# Antibody variants against an Aurantimonas methionine aminopeptidase

A proline in a loop of the target sits where the antibody's heavy and light chains meet, surrounded by aromatic and aliphatic side chains. The target is methionine aminopeptidase from Aurantimonas, or possibly one domain of it, and the binder is an antibody Fv. All structures and binding outcomes here are computer predictions, not measurements.

Target sequence: MTDDEAAAEERNETLIAERGERAIYRFESKKPDGIWLTMYRGQDRIRMPDGRDIEAPAHPTFASEDQAREWLDARED

Starting Fv: VH: QVQLVQSGAEVKKPGSSVKVSCKASGYTFTKYYISWVRQAPGQGLEWIGGIIVSVGYANYNAKFQGRVTITVDKSTTTAYMELSSLRSEDTAVYFCARFPMRKPPDAMDVWGQGTTVTVSS VL: DIQMTQSPSSLSASVGDRVTITCKASQSIGINLAWYQQKPGKAPKFLIYAASTRASGVPDRFSGSGSGTDFTLTISSLQPEDFATYFCQQLGRLPFTFGQGTKLEIK

This is the structural model for those sequences.
Amino acid sequence: MTDDEAAAEERNETLIAERGERAIYRFESKKPDGIWLTMYRGQDRIRMPDGRDIEAPAHPTFASEDQAREWLDARED
Amino acid sequence: QVQLVQSGAEVKKPGSSVKVSCKASGYTFTKYYISWVRQAPGQGLEWIGGIIVSVGYANYNAKFQGRVTITVDKSTTTAYMELSSLRSEDTAVYFCARFPMRKPPDAMDVWGQGTTVTVSS
Amino acid sequence: DIQMTQSPSSLSASVGDRVTITCKASQSIGINLAWYQQKPGKAPKFLIYAASTRASGVPDRFSGSGSGTDFTLTISSLQPEDFATYFCQQLGRLPFTFGQGTKLEIK
Repeated sequence: MTDDEAAAEERNETLIAERGERAIYRFESKKPDGIWLTMYRGQDRIRMPDGRDIEAPAHPTFASEDQAREWLDARED
Repeated sequence: QVQLVQSGAEVKKPGSSVKVSCKASGYTFTKYYISWVRQAPGQGLEWIGGIIVSVGYANYNAKFQGRVTITVDKSTTTAYMELSSLRSEDTAVYFCARFPMRKPPDAMDVWGQGTTVTVSS
Repeated sequence: DIQMTQSPSSLSASVGDRVTITCKASQSIGINLAWYQQKPGKAPKFLIYAASTRASGVPDRFSGSGSGTDFTLTISSLQPEDFATYFCQQLGRLPFTFGQGTKLEIK
């Protein structure tokens, strides 16, 4: 068994906002006690030379929409 | 069963290059990012860069930009890191580690055993 | 780049002690922080991701907490095998920077 099979169950991923190469999503994650919690995910993208957008390795998770939006709005320096 | 196995120790002279390999087994190689991290004697961990295996796209720490090249060979499930223009301060243990794309855990969850690179004249 | 600063750089403690190690990010990373344990001559071992979620097989005496910029790793009752160096790492944006490490030594 690999650790991949221990990942929390997720559902209802919904795009909330995009800014440039970044997007934020809302989703639900099932905790060990069986309760579904609302969580948020950021996703960076990379523009490939052939024009495709691909997902970057950074995919931060947030407990609140405000934290996700702060990440979406943060300057890259 | 999941493992990353790295090439053996290297002793190099200043100004030369080193290429370290990282052979992956026991999982779907193309679903992960492979990172390279180094640790100088008695020092902390320093992220060098990594590669999105599925498309062969590498990202680098700006400190190493221009001296490091990260590549993959999907047919042998092997990642490579080449560091050029070696100096004595490049003496370190070099690790590869995998990082899941899009799914938990958001961590470098499996590490290679490390490759000691010694740069001395 | 996001800088990660750990405190303390080292500490001495006894078996059975409660230990807290902190990690501060230069800007918010949400909960995208991992903790690693490293023993001399070995690769780091993944302990905690998402600030507080333990990896499979990690004893429950290890716990993580925090969000935003301030994070802690707590070991509730030290065991002999816990003497090691601990690193935090942010995984919210490239480059994936590490804290400088905290060396936990036997008193």

Antibody residues carry H: for the heavy chain or L: for the light chain, and target residues have no prefix. Numbering is sequential along each chain. The proline is P57, and at the start H:Y33, H:I52, H:F99, H:M101, L:L94 and L:F96 all press against it. Each variant is made from, and compared with, the best design so far, called the incumbent.

1. What does L:G30→A do in CDR-L1? Predicted affinity stays about the same, and the incumbent stands. The glycine only grazes T61 and F62, whereas the new methyl group rests on F62. However, L:I31 loses its backbone hydrogen bond with T61, so gain and loss may cancel.

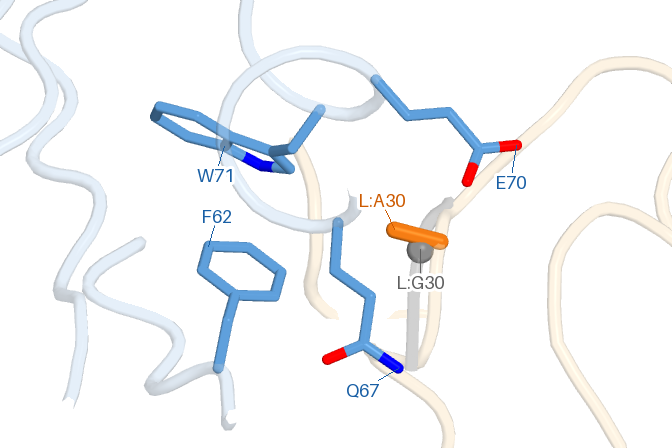
L:G30→A is shown near F62 and W71, with the old residue gray, the new side chain orange and target residues blue. Only one of the repeated predictions is pictured each time, with dashes for its possible hydrogen bonds; the description keeps to bonds found in a majority of the models.

2. How does H:Y57→G fare in CDR-H2? It underperforms by a wide margin in silico and is dropped. The tyrosine covers I46 and M48, hydrophobic strand residues. The variant cannot be placed reliably on the target, but removing the ring probably leaves this patch uncovered and may also loosen the loop.

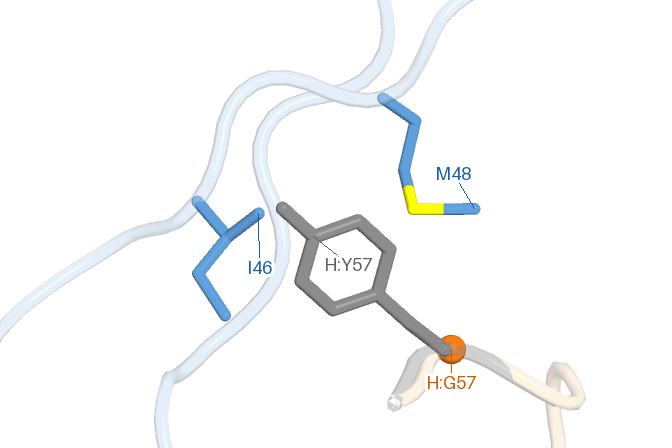
H:Y57→G is overlaid on the earlier pose beside I46 and M48.

3. Does L:S56→G in CDR-L2 make a difference? The variant ties with the incumbent in silico and is not kept. Neither residue has a lasting contact with the target, which may explain the tie. Elsewhere, the H:K103 backbone bonds to H59, and L:I31 trades its backbone bond with T61 for packing against F62.

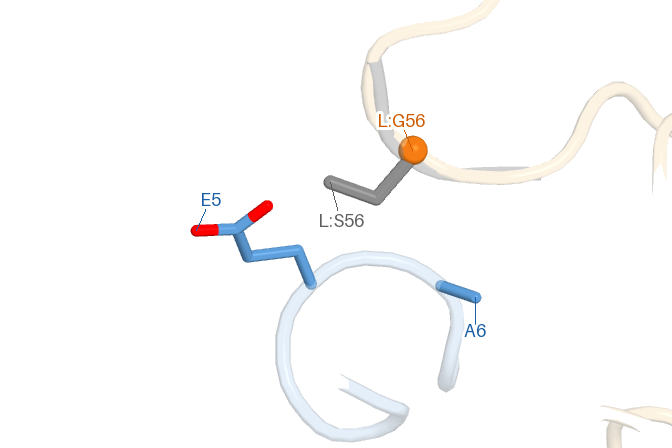
L:S56→G is shown with E5 and A6, the old binder overlaid on the new pose.

4. What follows when H:Y32→F removes a hydroxyl from CDR-H1? Expected affinity is essentially unchanged, so tyrosine stays. The phenylalanine leans on D3, where tyrosine has no steady contact, while H:R102 loses its salt bridge with E13. A nonpolar ring probably gains little from an acidic neighbour.

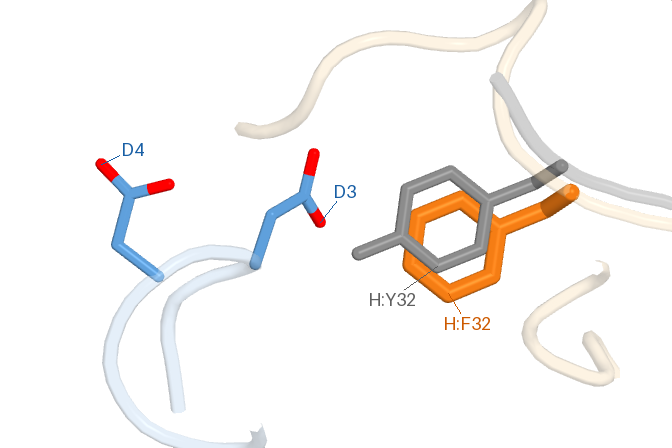
H:Y32→F appears beside D3 and D4.

5. What is the effect of H:K103→E + L:L94→D, in CDR-H3 and CDR-L3? The pair is predicted to destabilize the complex and is set aside. In the incumbent, the lysine just brushes H59 and the leucine lies against P57. No dependable pose emerges for the variant. Burying a carboxylate against proline is a plausible cost, but the charge reversal could also contribute.

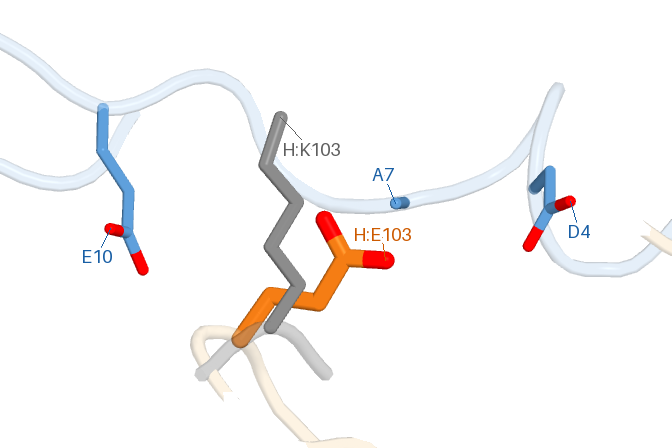
H:K103→E is drawn with D4, A7 and E10.

6. How does L:S56→A compare in CDR-L2? Predicted stability holds level, and serine remains. Alanine, like serine, makes no steady target contact. Hydrogen bonds appear from L:S28 to E70 and from the L:G92 backbone to W71, while the H:R102 bridge to E13 and the L:I31 backbone bond with T61 disappear. The position seems indifferent among these small residues.

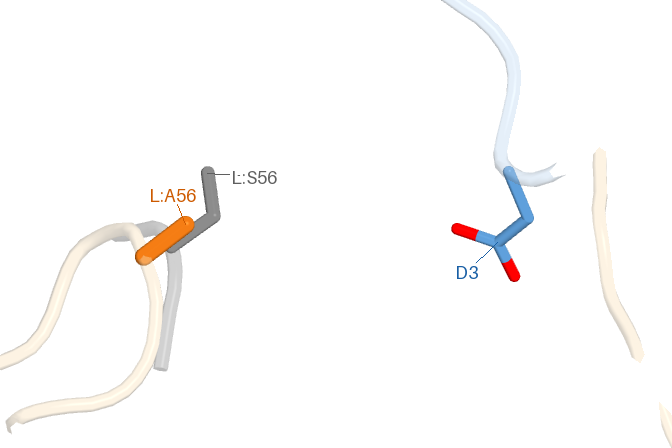
L:S56→A is shown with D3.

7. What happens with L:N32→H in CDR-L1? The mutation is expected to reduce affinity and is not carried forward. Asparagine fits against P60, and the bulkier, more rigid imidazole may crowd that loop. This remains an inference, because the variant's placement is uncertain.

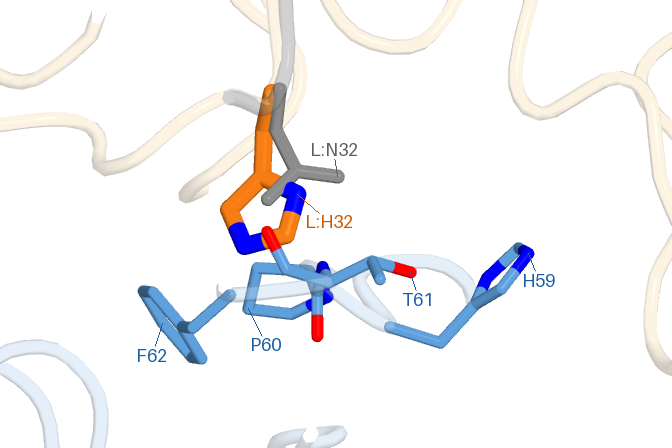
L:N32→H is overlaid on the earlier pose near H59, P60, T61 and F62.

8. How do the aromatic replacements H:N59→Y + L:L94→F fare in CDR-H2 and CDR-L3? Together they underperform in silico, leaving the incumbent in place. H:N59 lies at the fringe of I46 and P57, and L:L94 sits directly against P57. Larger rings may overfill the space around the proline, but without a reliable pose or separate variants, neither mutation can be blamed alone.

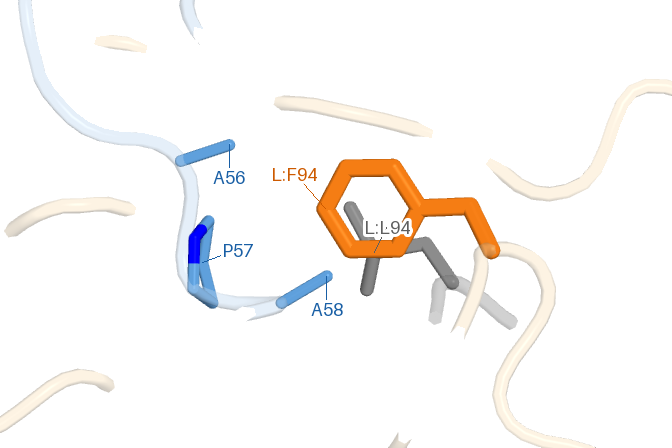
L:L94→F appears with A56, P57 and A58.

9. What does L:N32→V do in CDR-L1? It is about neutral for predicted affinity, so asparagine is retained. Valine preserves the packing against P60, and neighbouring L:I31 picks up F62. Set beside the histidine variant, this suggests that compactness matters more here than polarity.

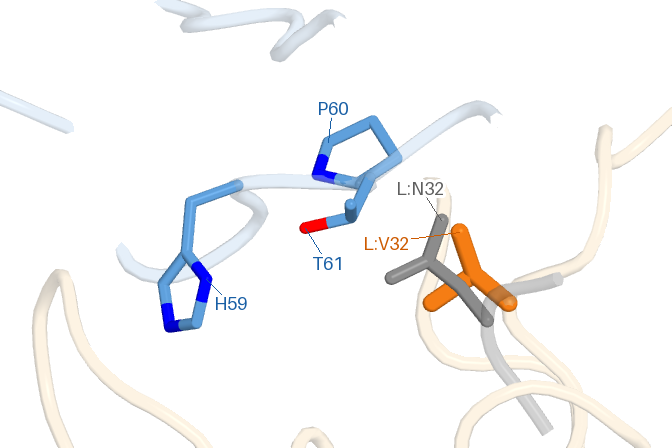
L:N32→V is drawn beside H59, P60 and T61.

10. What comes of L:R93→G, which removes a charge from CDR-L3? The variant performs on a par with the incumbent in silico and does not replace it. The arginine lies close to the similarly charged R22, whereas glycine merely skims A58. Removing that repulsion might seem helpful, and the contacts do not explain why no benefit appears.

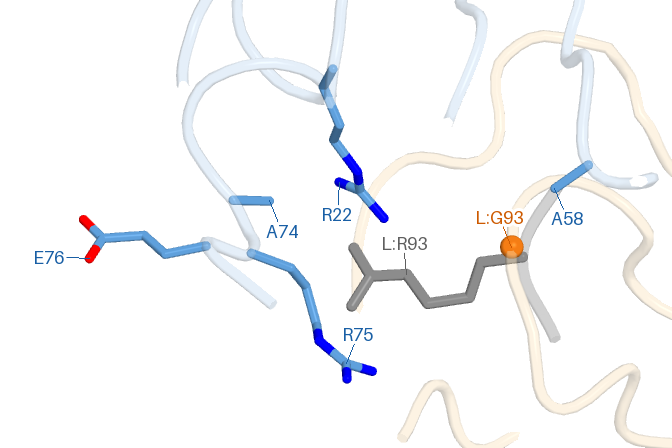
L:R93→G is shown with R22, A58 and E76.

11. How does the complex respond to L:G92→F in CDR-L3? The mutation is predicted to stabilize it, and this variant becomes the incumbent. Glycine hardly reaches A58, P60 and W71, but phenylalanine nestles against P60, F62 and the helix residue W71. Elsewhere, H:Y57 gains I54, H:P104 gains E10, and L:R93 is no longer near R22. Covering the nonpolar patch probably outweighs the loss of H:F99 packing against P57 and of the L:I31 backbone bond with T61.

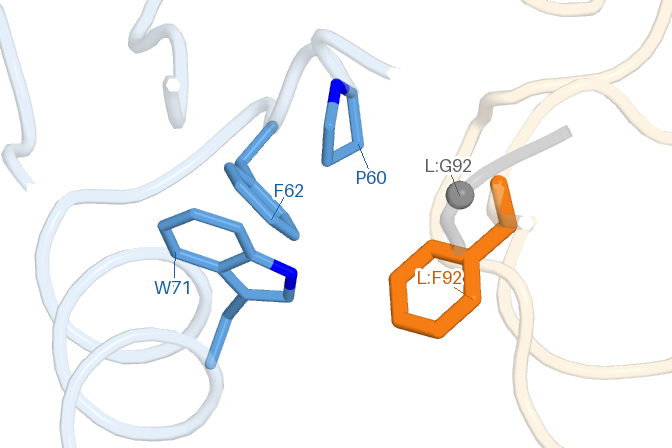
L:G92→F appears among P60, F62 and W71.

12. What does H:P104→L do in CDR-H3? It is expected to enhance affinity greatly, and the variant takes over as incumbent. Proline rests against E10. Leucine keeps that contact, reaches the strand residue F27 and forms a backbone hydrogen bond to E10. The likely benefit is twofold, since leucine supplies both a longer hydrophobic side chain and the backbone NH that proline lacks. H:R102 also gains a hydrogen bond to Y25, while L:R93 gives up a salt bridge with E76.

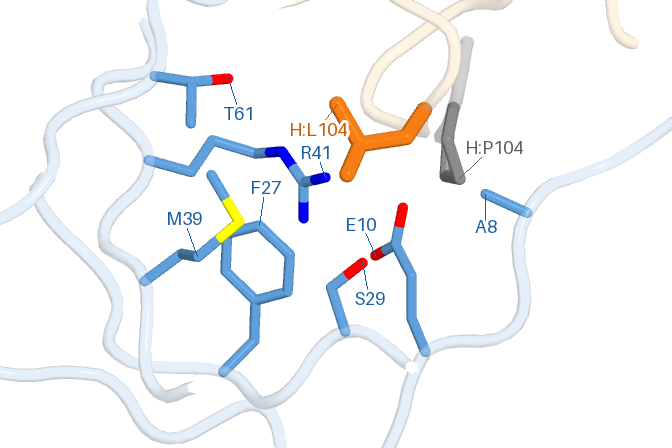
H:P104→L is drawn with E10, F27, M39 and R41.

13. How does H:D106→N + L:G30→A fare, in CDR-H3 and CDR-L1? The variant outperforms the incumbent in silico, and both mutations are carried forward. Asparagine keeps the aspartate's hydrogen bond to T61, perhaps at a lower cost of burial because it is uncharged. Alanine meets F62, where glycine has no steady contact. The alanine alone is neutral in variant 1, but that design lacks L:F92 and H:L104, so the credit here belongs to the pair.

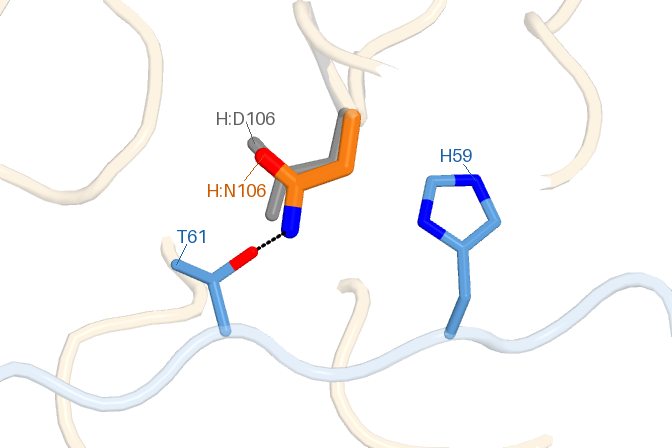
H:D106→N is shown beside H59 and T61.

14. What results from H:P100→R + L:F92→W, in CDR-H3 and CDR-L3? Predicted stability scarcely moves, and neither mutation is kept. Arginine makes the same backbone hydrogen bond to H59 as proline, and tryptophan covers P60, F62 and W71 as phenylalanine does. Nearby, H:R102 exchanges its bond to Y25 for a backbone bond to R41, and H:K103 gains packing against E10 and a backbone bond to H59. Both replacements seem to repeat jobs already being done.

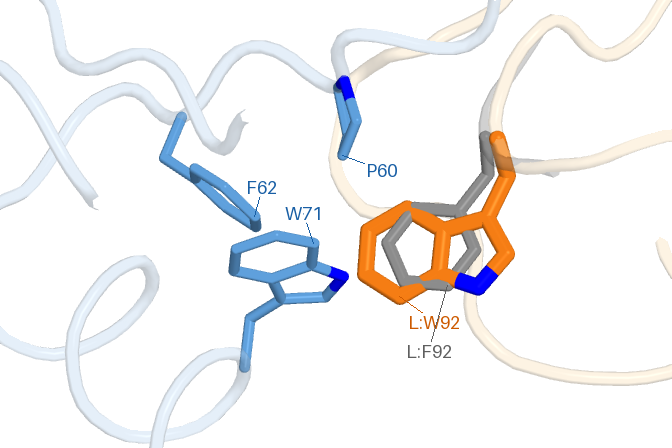
L:F92→W appears with P60, F62 and W71.

15. How does H:F99→T + L:N32→Y compare, in CDR-H3 and CDR-L1? It is predicted to destabilize the complex severely and is discarded. Threonine loses the phenylalanine's contact with H59. Tyrosine lies against H59 and P60 but gives up the asparagine's packing against T61 and its hydrogen bond to that residue's backbone. Elsewhere, L:F96 replaces L:L94 on P57, and H:L104 gains M39 and a backbone bond with A8. A poorer fit along the proline's loop is the likely cause, through either mutation or both.

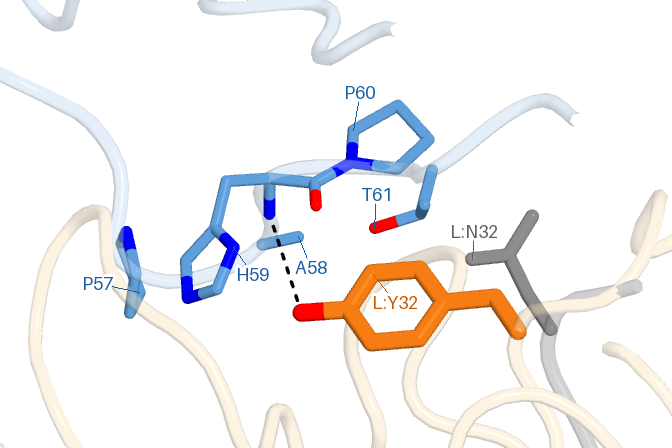
L:N32→Y is drawn with target residues P57 through T61.

16. Does L:T53→Q in CDR-L2 change anything? Expected affinity is much the same, so threonine stays. Its hydrogen bond to K31 gives way to glancing contacts with K31 and L37, while the H:T28 backbone gains a bond to D3. The K31 bond may be worth little, or the new bond may offset its loss.

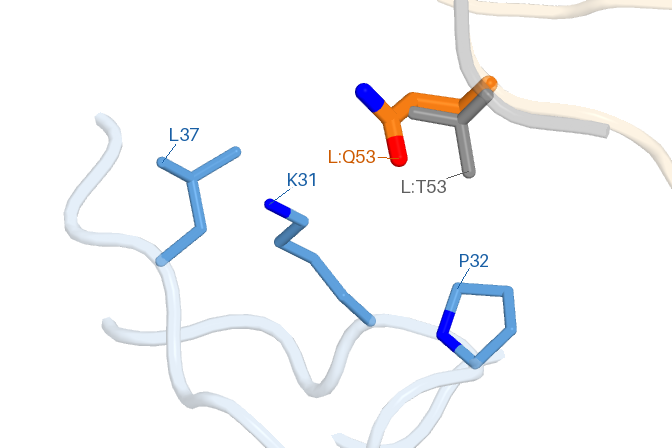
L:T53→Q is shown near K31, P32 and L37.

17. What is the effect of H:R98→Y + H:N106→Y, both in CDR-H3? The pair is expected to reduce affinity, and the incumbent stands. H:Y98 loses the arginine's faint contact with D3. H:Y106 spreads over A58, H59 and P60 and bonds to the H59 backbone, but the asparagine's bond to T61 is gone, and L:L94 leaves P57. The added bulk may displace better contacts, though losing the arginine at the base of CDR-H3 could also alter the loop's shape.

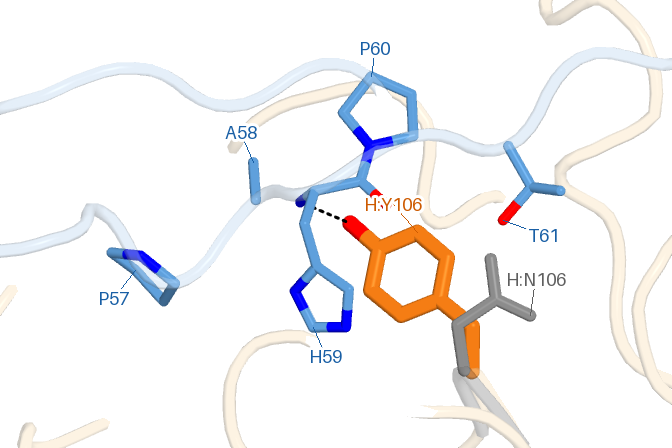
H:N106→Y appears beside A58, H59, P60 and T61.

The best design overall is variant 13, which carries H:P104→L + H:D106→N + L:G30→A + L:G92→F. It far outperforms the starting Fv in silico, and its interface is predicted with confidence.

Final Fv: VH: QVQLVQSGAEVKKPGSSVKVSCKASGYTFTKYYISWVRQAPGQGLEWIGGIIVSVGYANYNAKFQGRVTITVDKSTTTAYMELSSLRSEDTAVYFCARFPMRKLPNAMDVWGQGTTVTVSS VL: DIQMTQSPSSLSASVGDRVTITCKASQSIAINLAWYQQKPGKAPKFLIYAASTRASGVPDRFSGSGSGTDFTLTISSLQPEDFATYFCQQLFRLPFTFGQGTKLEIK

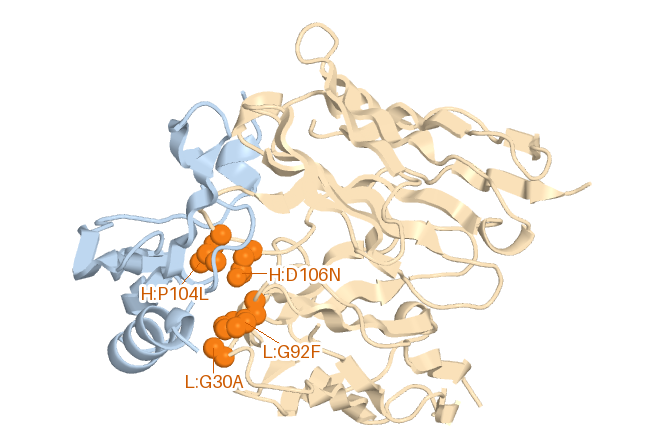
The whole final complex has the target in pale blue, the binder in pale orange and the side chains that differ from the start as orange spheres.

The predictions favor a binder that closely follows the target loop from P57 to F62. In the final model, H:Y33, H:I52, H:M101 and L:L94 give P57 a hydrophobic surround, H:F99 and the H:P100 backbone hold H59, and the compact amides of H:N106 and L:N32 bond to T61. At L:32, valine also appears acceptable.

Around that loop, the predictions favor covering the target's nonpolar patches. That means an aromatic ring at L:92 against P60, F62 and W71, tyrosine at H:57 over I46, M48 and I54, and leucine at H:104 to reach F27 while its backbone bonds to E10. H:R102 complements E13 and E55 with a positive charge, although no variant tests it directly.

The changes to avoid, on these predictions, are stripping the ring from H:57 and putting a ring at L:32. Paired mutations also suggest caution, less firmly, about charge or extra bulk at L:94, a small residue at H:99 and a large one at H:106. The substitutions tried at H:32, L:53, L:56 and L:93 make little difference to expected affinity.